# A helical minibinder against a terminase small subunit

The starting design was a 64-residue minibinder, two helices joined by an acidic loop, with no reliably predicted placement on its target, the terminase small subunit from unclassified Leptolyngbyaceae. All structures and binding outcomes here were computed, not measured.

Target sequence: MTANNMTANNDAMTAIESLEALLKAKIKLQDAQVEAQPMLQTVSLLFEPDPLNEDQKNILRNGLKNLRKLMEAHTAYGEAVTQAEPARSLVNQLFESQRKPTTNGKTDGKTTPVEEKATAK

Starting sequence: SSAFEEFKKQLEKEIDVVEELINESDDDDDDDDDIEDIKKELKAPAKKLAKGWKTFIELLKNNN

Backbone model:
């Protein structure tokens, strides 16, 4: 790590934004998966022997729109994962740096067992 | 990955084909031959959509 303080602040802001974007993209992908679940029923309309009526055409259009949204959400999720790689690396470095020998003397809470009675309910 | 992105690109093409065929069936022309021709033209893209959808769901489940 050779980042200076300005670079470190920029990296922290970018990491927070990228993790938030990743979470939002994951939620969008999950929502799109739910909305696209009827797509098999939608495609089965194309194999029915009768001509499609207007309601069936609109159902099919909506299903295709939902499938398109799902593919877009997956693409956005993949980009969010890539953009979050520096944030994940930073977190991994923090876990690795937990072996730093500094601050150890601050774990001196009481050595005696603390009475943590869960009051019975 | 780029292979997954190419797969999604191909699937989007099939969506476009099906949407166009649906819009053609919206014409004021109610000829029975036109409707049957549209259903024939829908068969191949619909099959590709069903295959693509199944493949896409499997890829999402694996997440690898």
């Amino acid at each position: 790590m050779t980042a200076n303080n300005m670079t470190a602040n920029n990296d922290a802001m970018t990491a927070i934004e990228s993790l938030e974007a990743l979470l939002k993209a994951k939620i969008k992908l999950q929502d799109a998966q739910v909305e696209a679940q009827p797509m098999l029923q939608t495609v089965s309309l194309l194999f029915e022997p009768d001509p499609l009526n207007e309601d069936q055409k609109n159902i099919l259009r909506n299903g295709l729109k939902n499938l398109r949204k799902l593919m877009e959400a997956h693409t956005a999720y993949g980009e969010a994962v890539t953009q979050a790689e520096p944030a994940r690396s930073l977190v991994n470095q923090l876990f690795e740096s937990q072996r730093k020998p500094t601050t150890n003397g601050k774990t001196d809470g009481k050595t005696t067992p603390v009475e943590e009675k869960a009051t019975a309910k | 990955s780029s292979a997954f992105e190419e797969f999604k690109k191909q699937l989007e093409k099939e969506i476009d084909v099906v949407e166009e065929l649906i819009n053609e069936s919206d014409d004021d022309d109610d000829d029975d031959d036109d409707i049957e021709d549209i259903k024939k033209e829908l068969k191949a893209p619909a099959k590709k959509l069903a295959k693509g959808w199944k493949t896409f769901i499997e890829l999402l489940k694996n997440n690898n």

Each variant was built on the best design so far, called the template, and compared with it. Substitutions always refer to the binder.

## 1. A50K

The binder was modified by A50K, and its predicted affinity rose. The complex now had a defined pose, with the new lysine on helix 2 lying against target V43. Its long aliphatic stem probably reached a surface that alanine could not. This variant became the template.

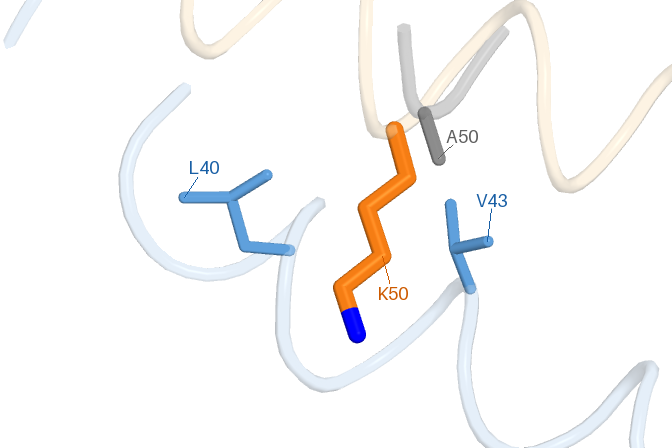
A50K beside target L40 and V43, with the old side chain gray, the new one orange and target residues blue. Here and below, any dashes link polar atoms that lie close in one sampled model; the text counts only contacts that most of the models share.

## 2. L49E

Edited by L49E, the binder was expected to bind far less strongly. L49 on helix 2 had only grazed target L64, yet with glutamate the binder lost its defined placement. A charge may be costly so near a hydrophobic surface, or may disturb packing between the binder's helices.

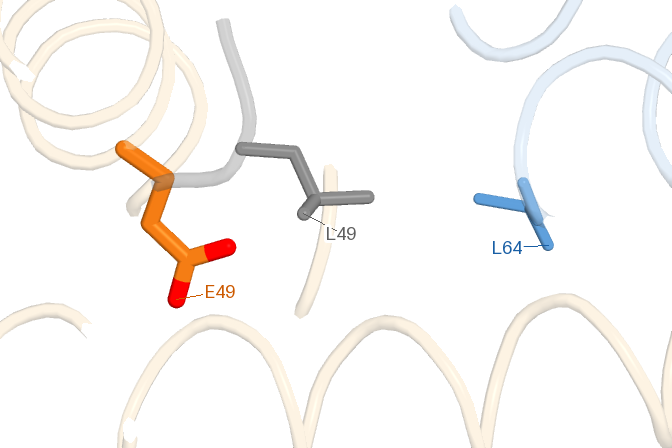
L49E, overlaid on the template's pose, near target L64.

## 3. I22Q, K47M

Swapping in I22Q and K47M gave a weaker predicted binder. I22 on helix 1 had rested against target K57 and L60, and K47 on helix 2 against target F47. The variant had no dependable pose. Polar glutamine plausibly suited the first site poorly, although neither substitution was tested alone.

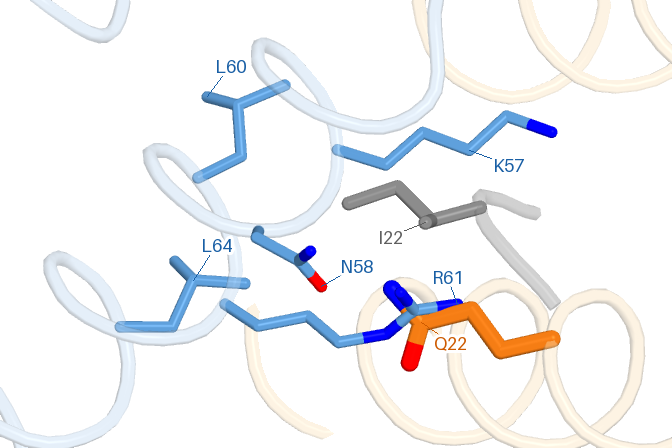
I22Q, overlaid on the template's pose, among target K57, L60, R61 and L64.

## 4. D16K, I22L, N23E, F56Y

In silico, the affinity of the D16K, I22L, N23E and F56Y variant declined relative to the template. Binder D16 had formed a salt bridge with target R68, and N23 a hydrogen bond with target R61. I22 had met target K57 and L60, and F56 target L70 and H74. Placement became uncertain. Lysine facing arginine could be repulsive, but altered packing could equally be responsible.

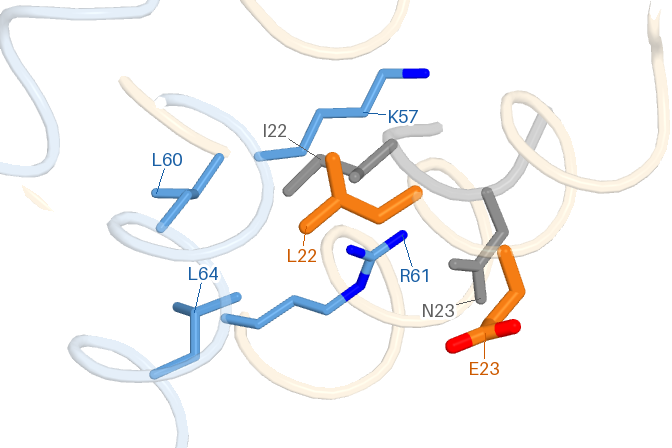
I22L and N23E with target K57, L60, R61 and L64.

## 5. K8T, I15L, D16E

Introducing K8T, I15L and D16E into helix 1 sharply decreased predicted affinity. Binder K8 had lain along target M71 and hydrogen-bonded to target H74 and T75, while I15 nestled among target L64, L67 and R68. No clear pose remained. D16E preserved the charge facing target R68, so lost reach at position 8 or altered shape at 15 seemed likelier causes.

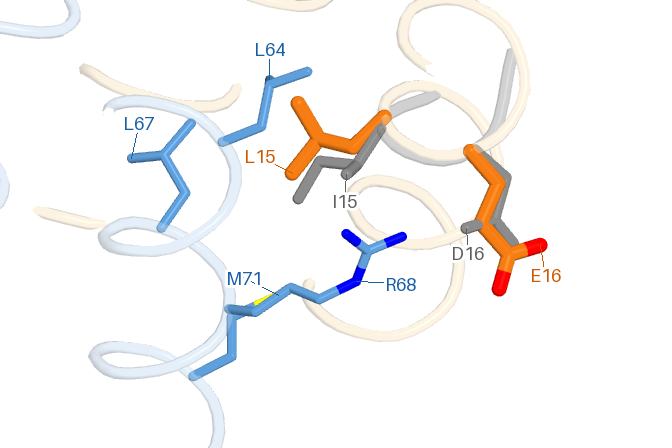
I15L and D16E, overlaid on the template's pose, with target L64, L67, R68 and M71.

## 6. K43L

Set against the template, the K43L variant's predicted binding was judged about equivalent. Leucine on helix 2 settled against target F47, which lysine had only brushed, and binder E5 gained a hydrogen bond to target T75. The added contacts brought no evident benefit, and the template kept K43.

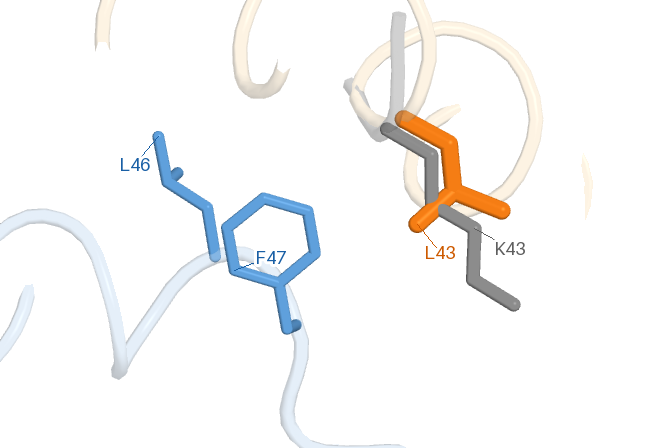
K43L beside target L46 and F47.

## 7. L11H, V18L, K43R, L60V

With L11H, V18L, K43R and L60V, the binder's computed affinity fell steeply. L11 had covered target M71, V18 target L64, and L60 target Q33 and H74, whereas K43 hardly reached target F47. The variant could not be placed reliably. A polar histidine against methionine was one plausible cause among the four changes.

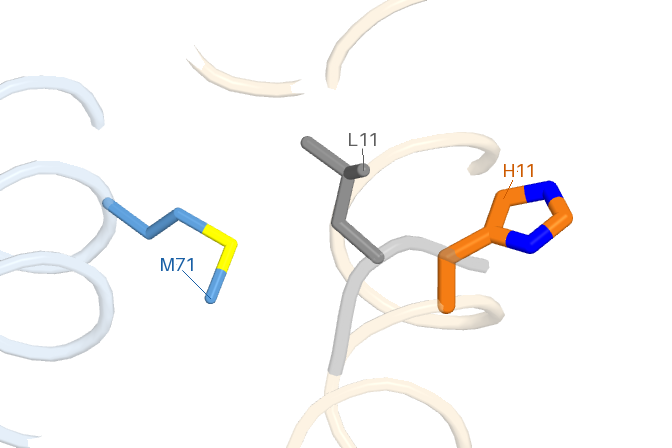
L11H, overlaid on the template's pose, beside target M71.

## 8. K8G, E12K, N23D, L60V

Once edited by K8G, E12K, N23D and L60V, the binder was predicted to bind much less strongly. K8 and E12 had both leaned on target M71, N23 had bonded to target R61, and L60 had met target Q33 and H74. The pose became indeterminate. Glycine was a reasonable suspect, since it removes the side chain and tends to destabilize helices.

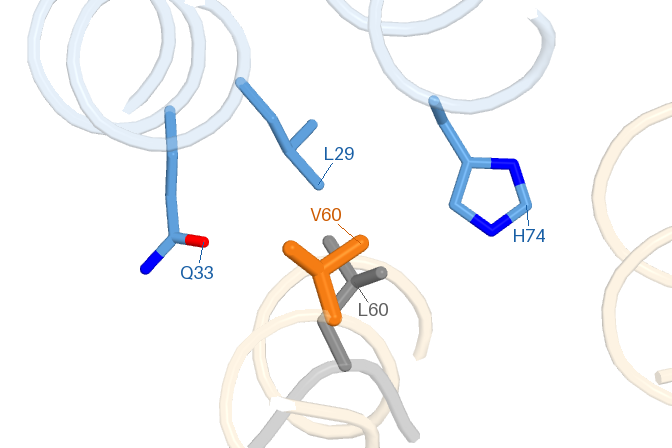
L60V with target L29, Q33 and H74.

## 9. E5G, K8L, L49D

Swapping in E5G, K8L and L49D left a far weaker binder in the model. No trustworthy pose emerged. Binder E5 had only skimmed target T75, but leucine could not reproduce the hydrogen bonds from K8 to target H74 and T75. L49D also put a carboxylate near target L64, echoing L49E.

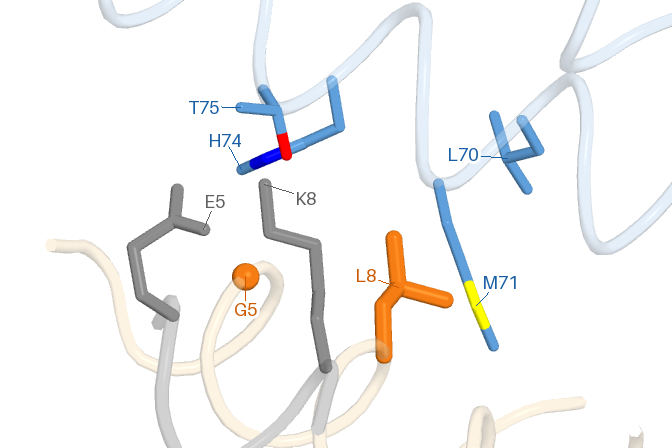
K8L and E5G with target L70, M71, H74 and T75.

## 10. E12Y, L60D

The modelled affinity of the E12Y and L60D variant declined relative to the template. E12 had contacted target M71, and L60 target Q33 and H74; afterwards the placement was unresolved. Short, charged aspartate probably replaced leucine's packing poorly, though the tyrosine may have contributed. The template still carried only A50K.

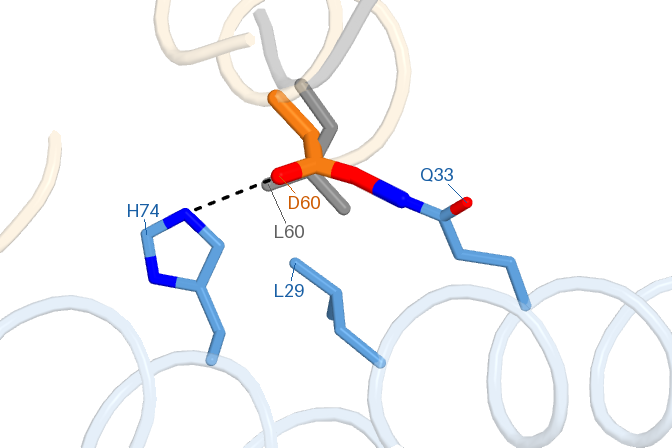
L60D with target L29, Q33 and H74.

## 11. E14Y, L42V, L60V

Introducing E14Y, L42V and L60V increased predicted affinity. E14 on helix 1 had made no persistent contact, whereas tyrosine spread across target M39, V43, L46, L64 and L67. V42 retained leucine's contact with target L46, and V60 kept target Q33 while exchanging H74 for L29. Binder L21, K43 and L49 also engaged target L52, F47 and M39, respectively.

Covering a hydrophobic patch with an aromatic ring was the most appealing explanation, though it was not isolated. The gain came despite losses that included the salt bridge from D16 to target R68, and it showed that L60V could be tolerated. All three substitutions were carried forward.

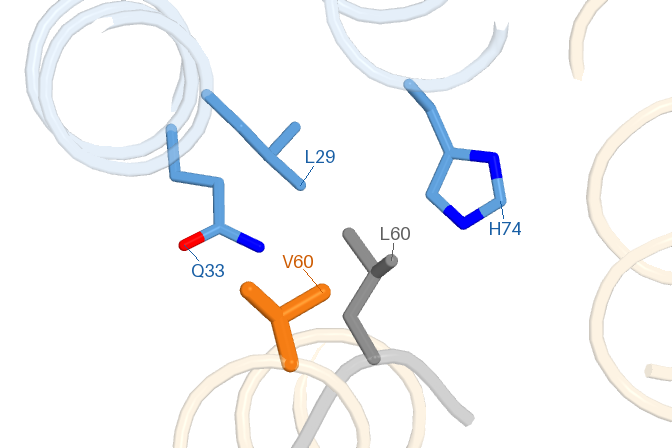
L60V alongside target L29, Q33 and H74.

## 12. K47I, N63H

Compared with the template, the K47I and N63H variant's computed binding was judged better. Isoleucine gave target F47 a nonpolar partner where lysine now made only glancing contact. In the binder's tail, N63 had scarcely reached target K26 and Y77; histidine hydrogen-bonded with both and lay against target Y77 and V81. Binder F4 also engaged target L29, H74 and Y77. Either substitution could have helped, and both entered the template.

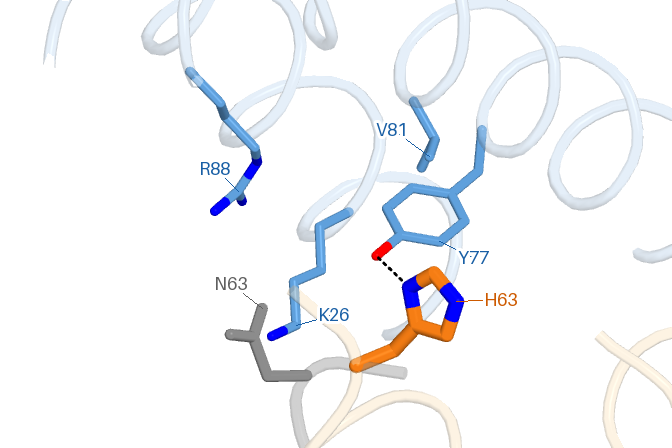
N63H with target K26, Y77, V81 and R88.

## 13. S25W, V42I, W53L

The binder was modified by S25W, V42I and W53L, and its predicted affinity dropped sharply. W53 on helix 2 had spanned target Q33, A36, Q37, L40, L67 and L70. The smaller leucine sat against target M39, L40, V43 and L67 in a shifted pose, and binder F4 lost its recently gained contacts.

W25 met target L52 and K57, replacing a backbone hydrogen bond to the latter, and I42 pressed against target L46. Losing the broad indole at position 53 probably outweighed this new packing, although the effects were not separated.

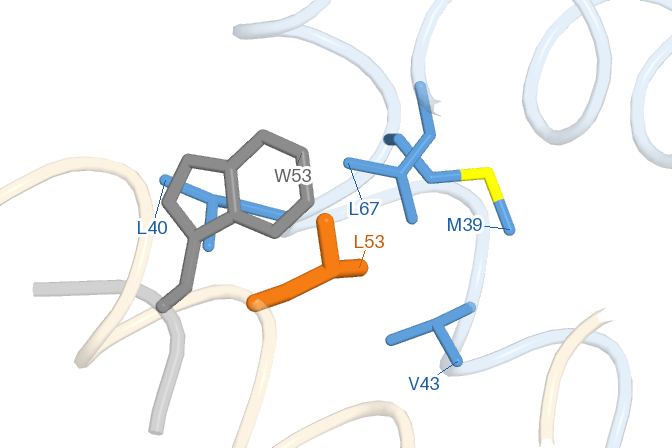
W53L, with the template overlaid on the variant's pose, among target M39, L40, V43 and L67.

## 14. E12K, E24A, D29S, H63N

Edited by E12K, E24A, D29S and H63N, the binder was expected to bind more strongly. K12 lay against target M71 as glutamate had, and positions 24 and 29 made no lasting contact before or after. The restored N63 kept backbone hydrogen bonds with target K26 and Y77 but gave up histidine's packing. Binder I22 regained target K57, and V60 traded target Q33 for K26 and Q30.

These contacts did not clearly explain the gain. Reducing the binder's considerable negative charge may have helped. All four substitutions were kept.

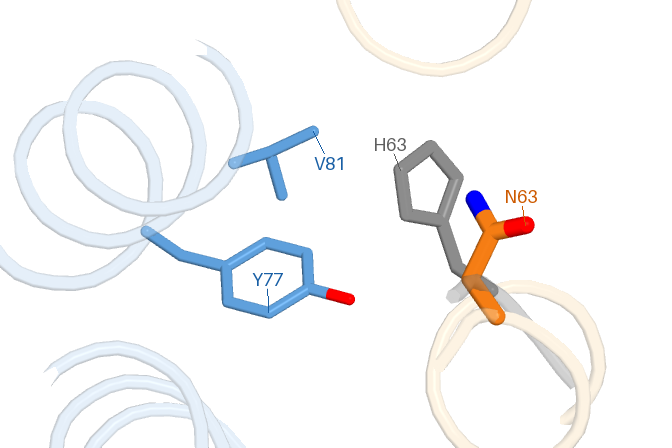
H63N beside target Y77 and V81.

## 15. I22L, D32N, K43L

Swapping in I22L, D32N and K43L produced a much weaker predicted binder. L22 still met target K57, L60 and R61, L43 still met target F47, and position 32 remained without a steady partner. Elsewhere, binder I47 lost target F47, and hydrogen bonds from K39 to target P49 and from N64 to target K26 disappeared. The local contacts offered little explanation, particularly as K43L alone had been neutral earlier.

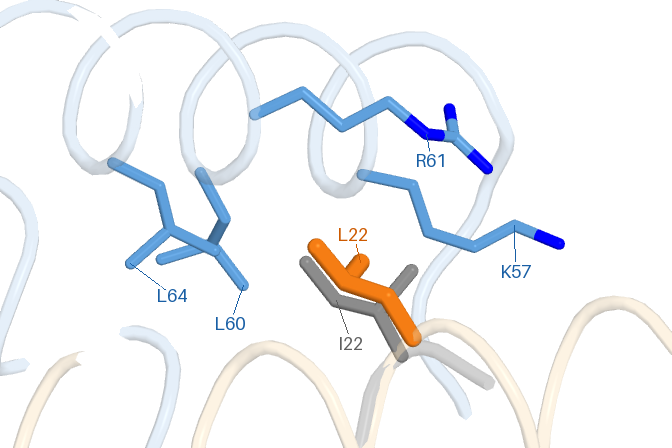
I22L among target K57, L60, R61 and L64.

## 16. L11I, L21F

In silico, the L11I and L21F variant's affinity fell below the template's. I11 kept target M71 but exchanged L70 for L67, while F21 reached target L46 as well as L52. However, binder F4 and K8 lost hydrogen bonds to target H74 and T75, respectively, and I15 lost target L64. The new shapes may have seated helix 1 less well.

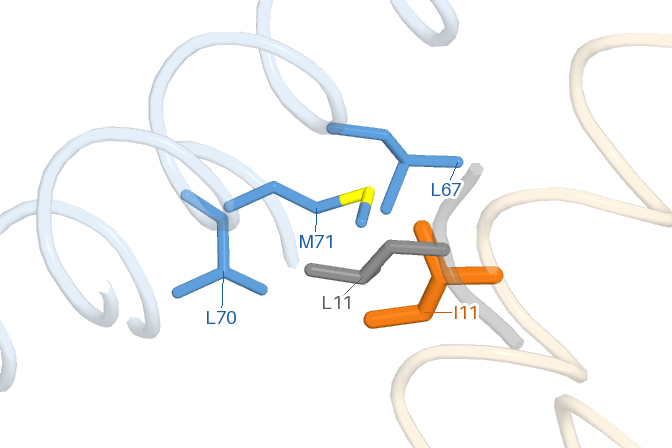
L11I with target L67, L70 and M71.

## 17. V18I

Introducing V18I greatly decreased predicted affinity. Valine on helix 1 had touched target L46 and L64; isoleucine met target L60 and L64 instead. Binder Y14 lost target L46 and L64, and I22 lost target K57, despite some new packing elsewhere. A single extra methylene apparently crowded a snug site and disturbed the tyrosine one turn away. The template kept valine.

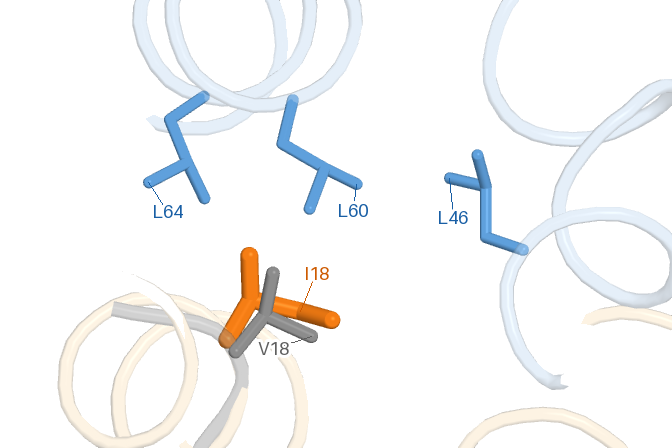
V18I among target L46, L60 and L64.

## The final design

The best design was variant 14, predicted to bind far better than the start, with a confidently modelled interface. It carried E12K, E14Y, E24A, D29S, L42V, K47I, A50K and L60V.

Final sequence: SSAFEEFKKQLKKYIDVVEELINASDDDSDDDDDIEDIKKEVKAPAIKLKKGWKTFIELVKNNN

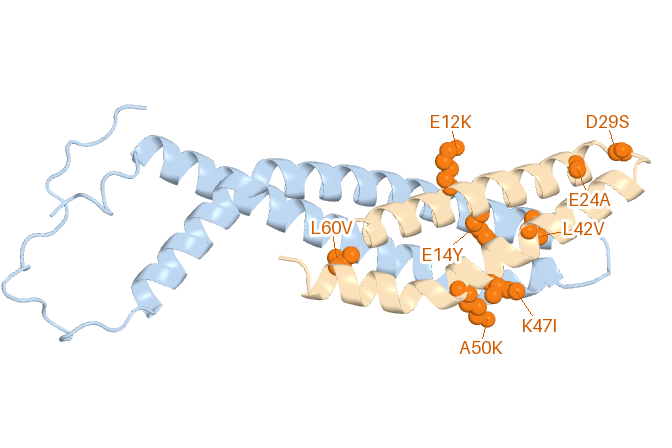
The final complex, with the target pale blue, the binder pale orange and side chains that differ from the start as orange spheres.

## What this target wants

The predictions favored a hydrophobic center with large aromatics: binder Y14 over target M39, V43, L46, L64 and L67, and W53 around target L40 and L70. Beside them, they favored aliphatic L11, I15, V18, I22 and L49, with the clearest evidence at 18 and 49, which were changed singly. K50 first established a pose, although it was not among the final contacts.

At the rim, the favored design set I47 and K43 against target F47, used K8 to hydrogen-bond with target T75, and directed K39 to the backbone of the target's E48–D50 loop. Acidic E19 paired with target R68, and D26 with target K57 and R61, while the binder's tail hydrogen-bonded to target K26.

The predictions argued against acids at binder position 49 and extra bulk at 18. Less directly, they disfavored shrinking W53 or replacing K8, L11 or I22, even with an isomer at the latter two.